Target, a GSKIP domain-containing protein from Schizosaccharomyces: MSNQQYQIELENAYCEFRNGLKEMSKKEDYLKVVTNEQVEATLAWENGEWVWEEQQGEGEEVELKKRFPTCESALLTMSPSFQRWFHNQLASRLSSLAQ

Starting binder, a 126-residue nanobody: DVQLVESGGGLVQAGGSLRLSCAASGFDEGNPFLYWGRQAPGKGREWVSGIIVVYNSTAYASSVKGRFTISRDNAKNTLYLQMNNLKPEDTALYYCVKVDLNSSSSSSPLALLIYWGQGTQVTVSS

Backbone model:
Amino acid sequence: MSNQQYQIELENAYCEFRNGLKEMSKKEDYLKVVTNEQVEATLAWENGEWVWEEQQGEGEEVELKKRFPTCESALLTMSPSFQRWFHNQLASRLSSLAQ
Amino acid sequence: DVQLVESGGGLVQAGGSLRLSCAASGFDEGNPFLYWGRQAPGKGREWVSGIIVVYNSTAYASSVKGRFTISRDNAKNTLYLQMNNLKPEDTALYYCVKVDLNSSSSSSPLALLIYWGQGTQVTVSS
Repeated sequence: MSNQQYQIELENAYCEFRNGLKEMSKKEDYLKVVTNEQVEATLAWENGEWVWEEQQGEGEEVELKKRFPTCESALLTMSPSFQRWFHNQLASRLSSLAQ
Repeated sequence: DVQLVESGGGLVQAGGSLRLSCAASGFDEGNPFLYWGRQAPGKGREWVSGIIVVYNSTAYASSVKGRFTISRDNAKNTLYLQMNNLKPEDTALYYCVKVDLNSSSSSSPLALLIYWGQGTQVTVSS
């Protein structure tokens, strides 16, 4: 389904968050991500929600799909390294607003 | 309306301790992004510490690591900063900050709403 809003959501998330991940690739209908914890997953925007779906890793079973209200809430929940990166981004913005 | 009220500042000798509190009101659940900042006389604002509440994820500026501890009491919706081994360089107006990220359901996640408290003065004498 081609939806201009869908593509805008994917592009915004890619531009905002790619530097907090080991890899992030924008595909036609989803984002492919690899966290610094080596978790491989996809993020898709469906009906106003972000759907996180993990690629199954060796020896670990994870939930097939998880839903989040925002892209950053998915990344913050699923990646401790992204949490640290996100703190640094906000810290930088707060310091620049100081003057 | 979001309101942030800091308390616990004061005068303390170098090496001493203080605990700052920030009472938050005007929202229904814990803000996931809470911060302490400070502003020393004649300087710009400096980020001190932050917590992403739902993940209990904390971070600290290098100048305060190991001396300051951020925490939150979810039941009281209160943010704390425990400051130990205080130095004269820690003298500043300390303020809490709430950051709301705009909903990204229809547009950009870039917009930040930043709410500042009025601050509480910490003065560390040598």

The site is largely helical. The target offers hydrophobic side chains (Leu76, Phe86, Leu90, Leu94) among polar ones (Asn12, Glu16, Glu72, Gln83, His87, Arg93). All structures and binding effects here come from computation, not from experiment.

Numbering is sequential along each chain, not an antibody scheme. Edited residues belong to the binder, and the residues they touch belong to the target. Each mutant is made from and compared with the template, the best design so far.

Does Tyr55Val/Ser105Gly make the binder stickier? In CDR2, Tyr55 packs against Leu76, Thr77 and Gln83 and hydrogen-bonds to Thr77 and the Ser73 backbone. In CDR3, Ser105 grazes Glu9.

Prediction: Yes, stickier, and this becomes the template. Val55 keeps the packing without the hydrogen bonds, suggesting that a compact hydrophobe suffices. Gly105 brushes Ile8 and Asn12. Binder Ile52 gains Leu76, and binder Asn31 hydrogen-bonds to Thr70.

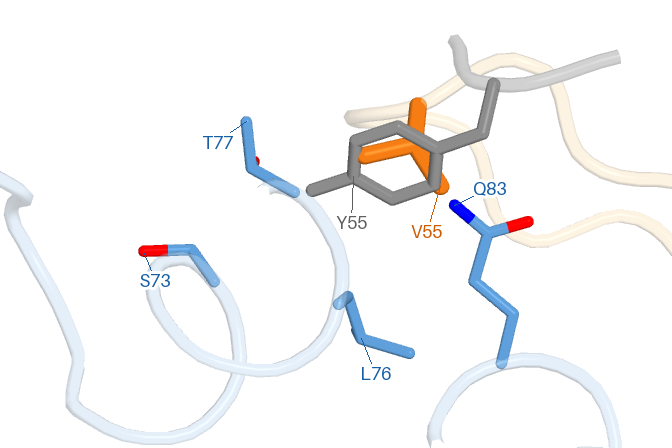
Tyr55Val beside Ser73, Leu76, Thr77 and Gln83, with the old side chain gray, the new one orange and target residues blue. Only one of the repeated predictions is pictured each time, with dashes for its possible hydrogen bonds; a bond that most other predictions lack is treated as absent in the text.

Would I regret ordering Ser106Gly/Ser108Tyr/Leu112Asp? In CDR3, the Ser106 backbone hydrogen-bonds to Asn12, Ser108 has no steady partner, and Leu112 lies against Leu90 and Arg93.

Prediction: Not really; binding is about unchanged. Gly106 and Tyr108 only skim the target, and Asp112 loses contact. New packing by binder Trp47 and Leu110 may compensate.

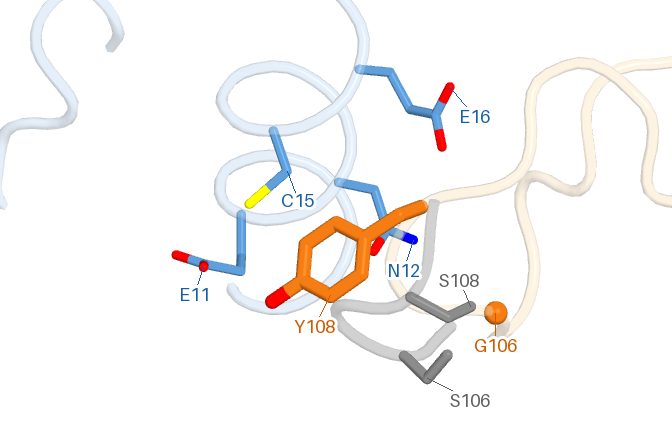
Ser108Tyr and Ser106Gly near Asn12 and Glu16.

Is Phe33Tyr/Leu101Arg expected to keep, gain or lose binding? Phe33, in CDR1, rests on Leu76, Phe86 and Leu90, and Leu101, in CDR3, on Glu72 and Phe86.

Prediction: Likely to keep it. Tyr33 hydrogen-bonds to Glu72, and Arg101 forms a salt bridge with it. They give up Leu76 and Phe86 respectively, so polar gains may merely offset lost packing.

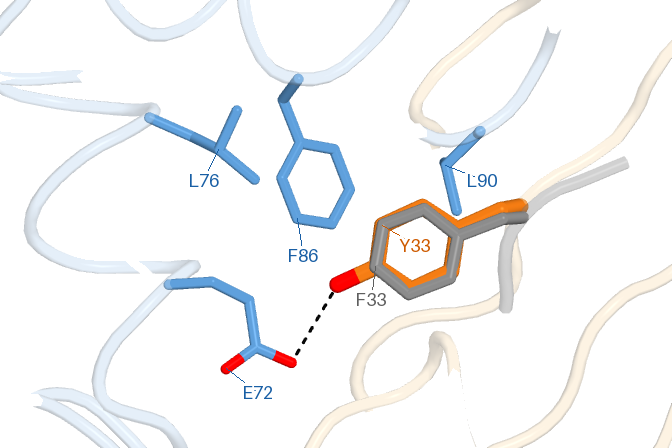
Phe33Tyr with Glu72, Leu76, Phe86 and Leu90.

Does Phe33Leu/Val55Ile make a better binder? Both template residues touch Leu76, with Phe33 also covering Phe86 and Leu90.

Prediction: No, a far worse one, with no reliable pose. Both edits preserve hydrophobicity, so shape may be the problem.

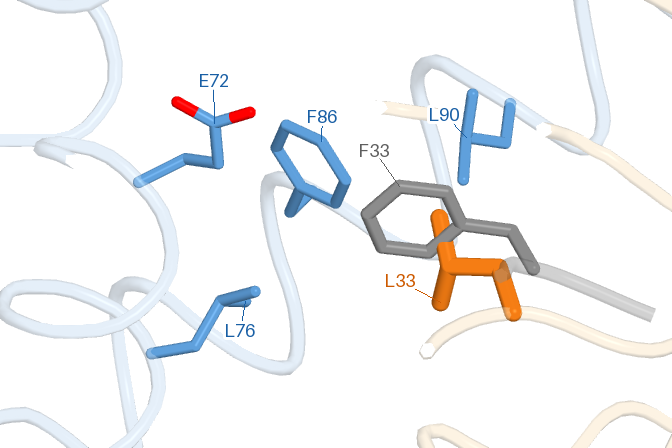
Phe33Leu near Leu76, Phe86 and Leu90.

Is Gly50Arg/Gly105Arg stickier? Gly50, in CDR2, just brushes His87, while Gly105 brushes Ile8 and Asn12.

Prediction: No, much less sticky, and the complex cannot be placed with confidence. One or both sites may lack room for a long, charged side chain.

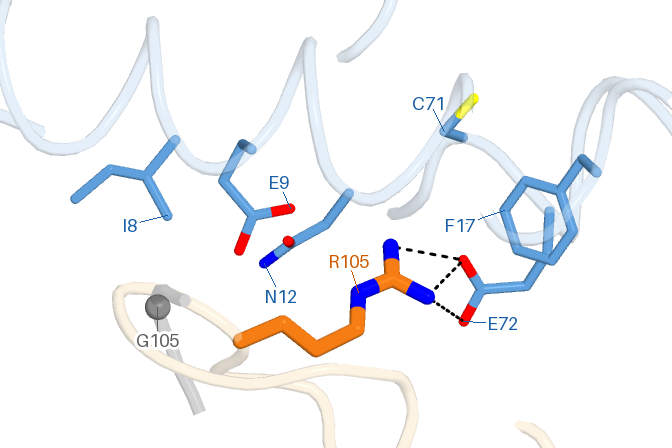
Gly105Arg near Ile8, Glu9 and Asn12.

Would I regret ordering Gly50Leu/Gly105Phe/Ser108Gly? The same lightly touching glycines change, along with the unengaged Ser108.

Prediction: Probably; binding gets far worse, again without a dependable pose. Uncharged replacements fare no better, which hints at crowding, though neither glycine is tested alone.

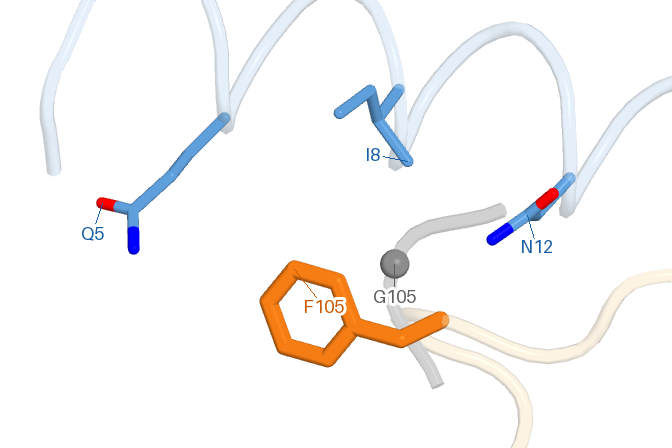
Gly105Phe near Gln5, Ile8 and Asn12.

Should Phe33Leu/Pro109Glu/Ile114Thr keep, gain or lose binding? Phe33 covers its hydrophobic patch. In CDR3, Pro109 grazes Glu16, and Ile114 meets Leu94 and Leu97.

Prediction: Likely to lose it. The pose shifts, Leu33 misses Leu76, and neither Glu109 nor Thr114 holds a contact. Less hydrophobic packing is a plausible cause.

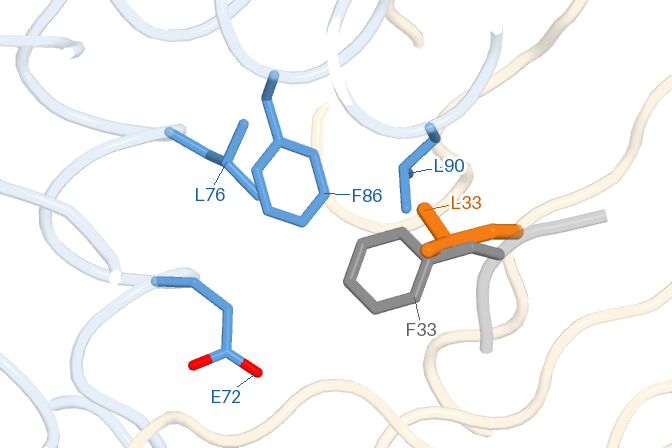
Phe33Leu with Glu72, Leu76, Phe86 and Leu90.

Does Tyr35Lys/Gly105Leu/Ser106Lys make a better binder? Tyr35, in CDR1, packs against Leu90 and Leu94, while Gly105 and Ser106 lie by Asn12.

Prediction: No, a worse one. Lys35 reaches both leucines, but a charge probably suits them poorly. Leu105 makes only glancing contact, and position 106 loses its backbone hydrogen bond.

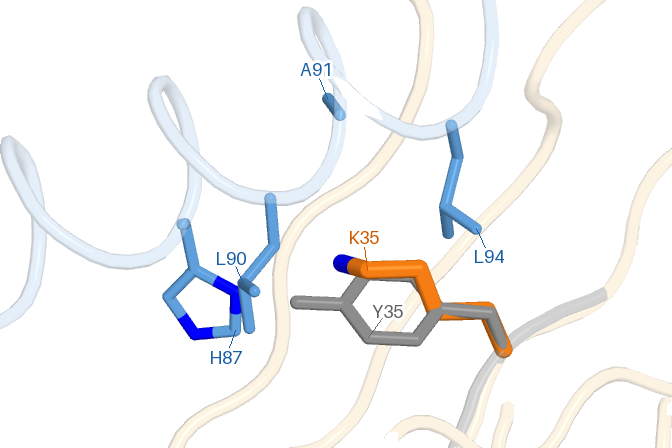
Tyr35Lys near Leu90 and Leu94.

Does Val55Tyr/Leu101Tyr/Pro109His make the binder stickier? Val55 sits on Leu76, Thr77 and Gln83, Leu101 on Glu72 and Phe86, and Pro109 grazes Glu16.

Prediction: No, less sticky. Tyr101 adds Leu90, but His109 finds no partner, and the restored Tyr55 touches Ser73 and Leu76 without its original hydrogen bonds. Larger rings apparently need not fit better.

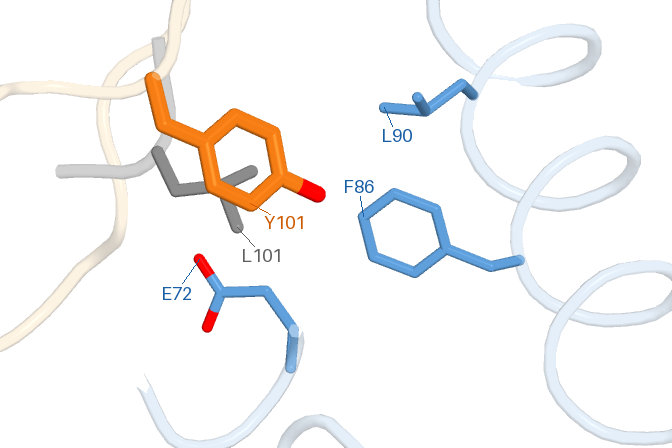
Leu101Tyr with Glu72, Phe86 and Leu90.

Would I regret ordering Tyr35Phe/Ser103Gly? Tyr35 contacts Leu90 and Leu94, and Ser103, in CDR3, skims Glu9 and Asn12.

Prediction: Not really; binding stays about level. Phe35 keeps both leucines and Gly103 loses contact, so neither hydroxyl seems important.

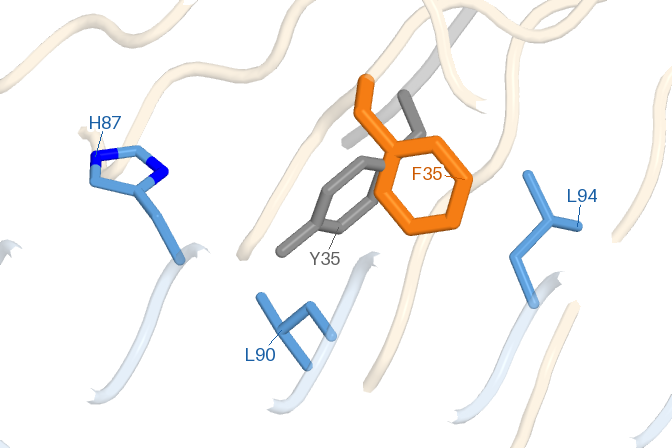
Tyr35Phe near His87, Leu90 and Leu94.

Is Val55Gly/Val99Pro/Leu110Trp expected to keep, gain or lose binding? Val55 covers Leu76, Thr77 and Gln83. In CDR3, Val99 touches Leu94, while Leu110 lies on Glu16 and hydrogen-bonds to Arg93 through its backbone.

Prediction: Likely to lose a great deal, with no trustworthy pose. Glycine removes a packing side chain, proline may distort the base of CDR3, and tryptophan adds bulk. Any could be responsible.

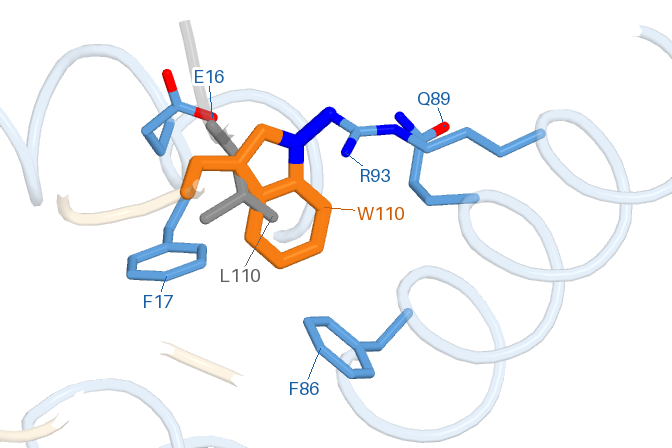
Leu110Trp near Glu16, Phe17 and Arg93.

Does Gly105Val/Leu110Tyr make a better binder? Gly105 grazes Ile8 and Asn12, and Leu110 engages Glu16 and Arg93.

Prediction: No, it is much the same. Val105 has no steady contact. Tyr110 keeps the old interactions and adds Asn12 and Phe17, so the contacts do not explain the lack of gain.

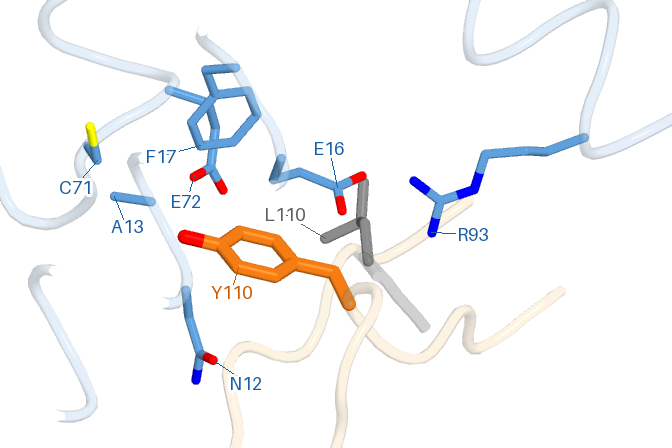
Leu110Tyr with Asn12, Glu16, Phe17 and Arg93.

Is Ser57Ala/Val99Thr stickier? Ser57, in CDR2, hydrogen-bonds to Gln83 and His87, and Val99 rests on Leu94.

Prediction: No, far less sticky, and no convincing pose emerges. Alanine removes a bonding hydroxyl, while threonine puts one beside a leucine. Either mismatch could be costly.

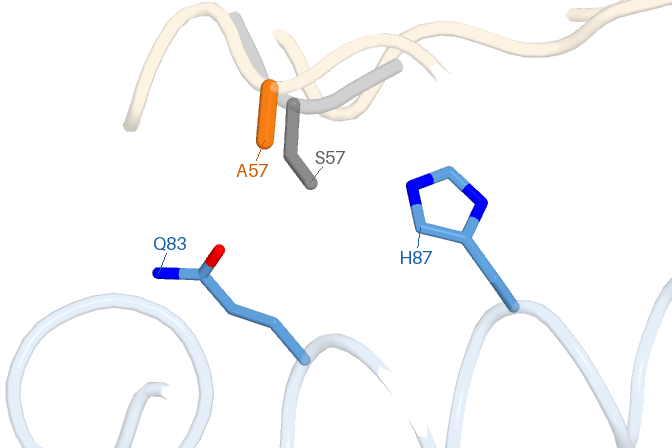
Ser57Ala beside Gln83 and His87.

Would I regret ordering Phe33Ile/Ile51His? Phe33 spans Leu76, Phe86 and Leu90, while Ile51, in CDR2, has only slight contact with His87.

Prediction: Probably; binding gets worse. His51 adds nothing, Ile33 misses Leu76, and binder Val99 loses Leu94 as the pose moves. An aliphatic side chain may be a poor substitute for the ring.

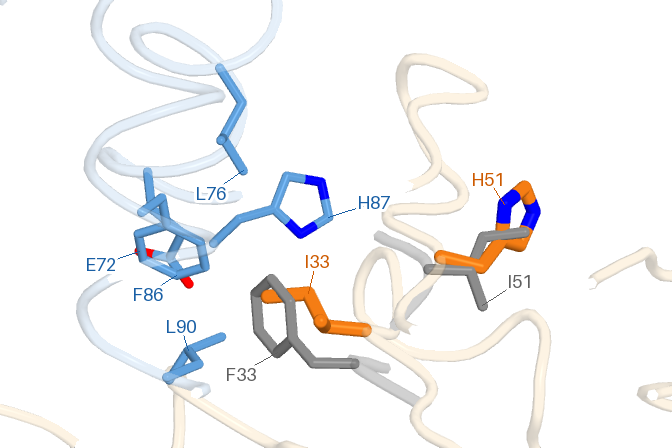
Phe33Ile and Ile51His near Leu76, Phe86, His87 and Leu90.

Should Val99Lys/Pro109Ala/Leu112Ile keep, gain or lose binding? Val99 touches Leu94, Pro109 grazes Glu16, and Leu112 meets Leu90 and Arg93.

Prediction: Likely to lose it. In a shifted pose, Lys99 moves to Leu90, Ala109 still grazes Glu16, and Ile112 disengages. Binder Tyr35 and Ile114 also leave Leu94, a loss that binder Trp47's new contact there may not repay.

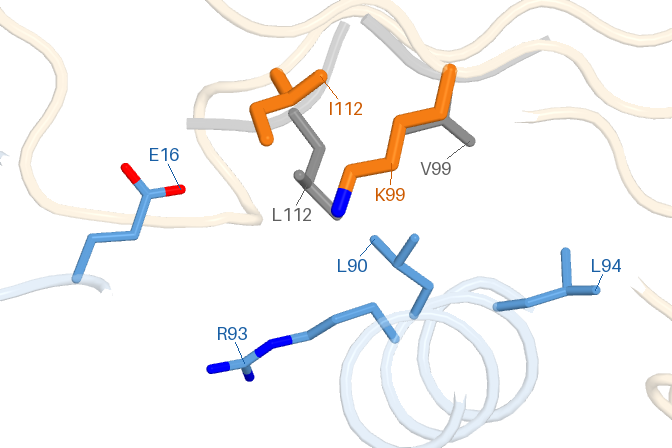
Val99Lys and Leu112Ile near Leu90, Arg93 and Leu94.

Does Phe33Gly/Leu110Pro make a better binder? Phe33 packs against Leu76, Phe86 and Leu90, and Leu110 holds Glu16 and Arg93.

Prediction: No, a worse one. Gly33 makes no steady contact, and Pro110 touches only Asn12, without the Arg93 hydrogen bond. Uncovering the hydrophobic patch probably contributes.

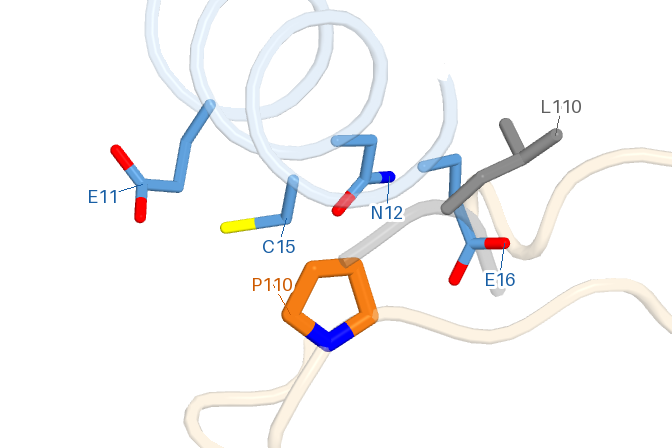
Leu110Pro near Asn12 and Glu16, with the old binder laid onto the new pose.

Does Phe33Tyr/Tyr35Gly/Leu110Lys make the binder stickier? Phe33 and Tyr35 share Leu90, with Tyr35 also on Leu94, and Leu110 engages Glu16 and Arg93.

Prediction: Yes, stickier, and this is the new template. Gly35 loses contact, but Tyr33 now covers His87, Leu90 and Leu94 and hydrogen-bonds to His87. Removing the ring at 35 may make room for this arrangement, which the earlier Tyr33 mutant does not adopt. Lys110 keeps only Glu16, and the backbone of binder Trp47 bonds to Ser95.

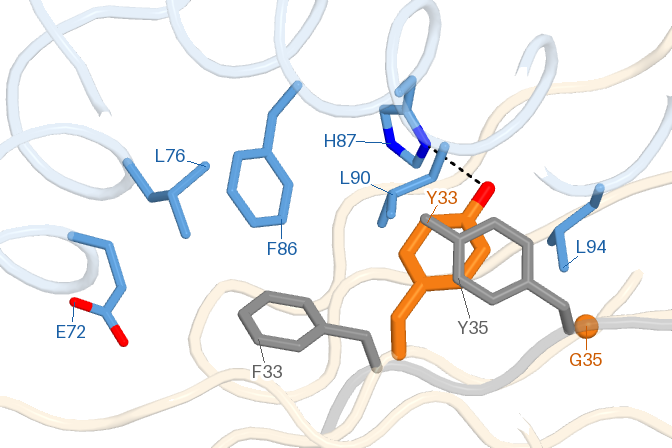
Phe33Tyr and Tyr35Gly with His87, Leu90 and Leu94.

Would I regret ordering Thr58Tyr/Pro109Phe? Thr58, in CDR2, brushes His87, and Pro109 now has no steady partner.

Prediction: No, binding improves, and both edits enter the template. Tyr58 still just brushes His87. Phe109 nestles among Glu16, Phe17, Trp85, Phe86, Gln89 and Leu90, and its backbone hydrogen-bonds to Arg93. Filling this aromatic pocket is the likelier source of the gain, though the edits are not separated.

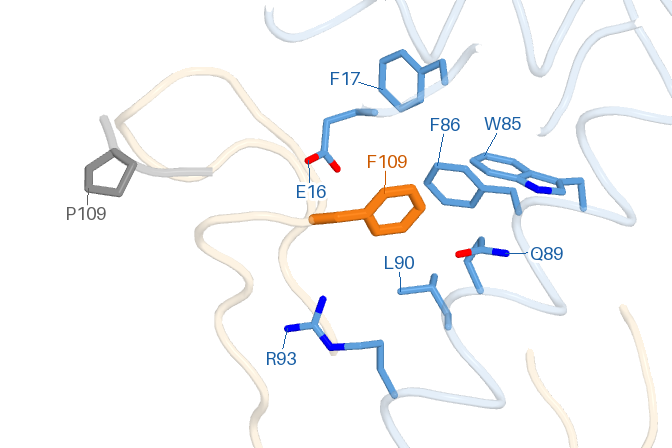
Pro109Phe among Phe17, Trp85, Phe86 and Leu90, with the old binder laid onto the new pose.

Is Phe109Tyr/Lys110Tyr expected to keep, gain or lose binding? Phe109 fills that pocket, and Lys110 lies against Glu16.

Prediction: Likely to lose it. Tyr109 retains only Glu16, Tyr110 disengages, and binder Tyr33 loses its His87 hydrogen bond. The pocket may not accept a hydroxyl, or the neighboring ring may unsettle the loop.

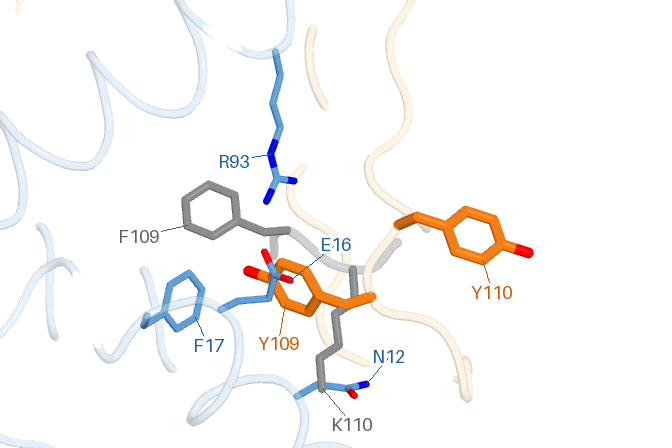
Phe109Tyr and Lys110Tyr near Glu16, Phe17 and Arg93, with the old binder laid onto the new pose.

The best design carries Phe33Tyr/Tyr35Gly/Tyr55Val/Thr58Tyr/Ser105Gly/Pro109Phe/Leu110Lys. It has a confidently modelled interface and is predicted to bind far better than the start.

Final sequence: DVQLVESGGGLVQAGGSLRLSCAASGFDEGNPYLGWGRQAPGKGREWVSGIIVVVNSYAYASSVKGRFTISRDNAKNTLYLQMNNLKPEDTALYYCVKVDLNSSGSSSFKALLIYWGQGTQVTVSS

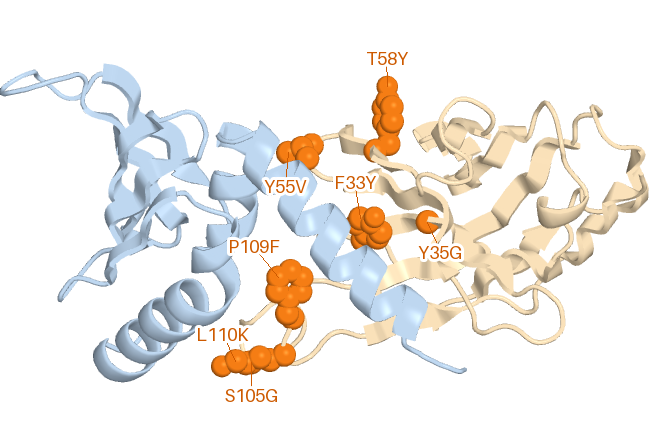
The final complex, with the target pale blue, the binder pale orange and side chains that differ from the start as orange spheres.

The predictions favor hydrophobic cover along the target's Phe86, Leu90 and Leu94, with hydrogen bonds alongside. On the binder, that means phenylalanine at 109 for the aromatic pocket, and tyrosine at 33, paired with glycine at 35, to reach His87. Ser57 supplies hydrogen bonds to Gln83 and His87. Binder Ile52 and Val55 cover the target's Leu76, Leu101 covers Phe86 and Leu90, and Trp47, Val97, Val99, Ile114 and Trp116 surround Leu94.

The predictions disfavor a nonaromatic residue at binder position 33, bulk at 50, loss of the hydroxyl at 57, and proline or polar residues at 99. Extra contacts with the target's Asn12 or Glu72 bring no clear predicted gain. Every mutant combines edits, so these preferences for single positions remain inferences.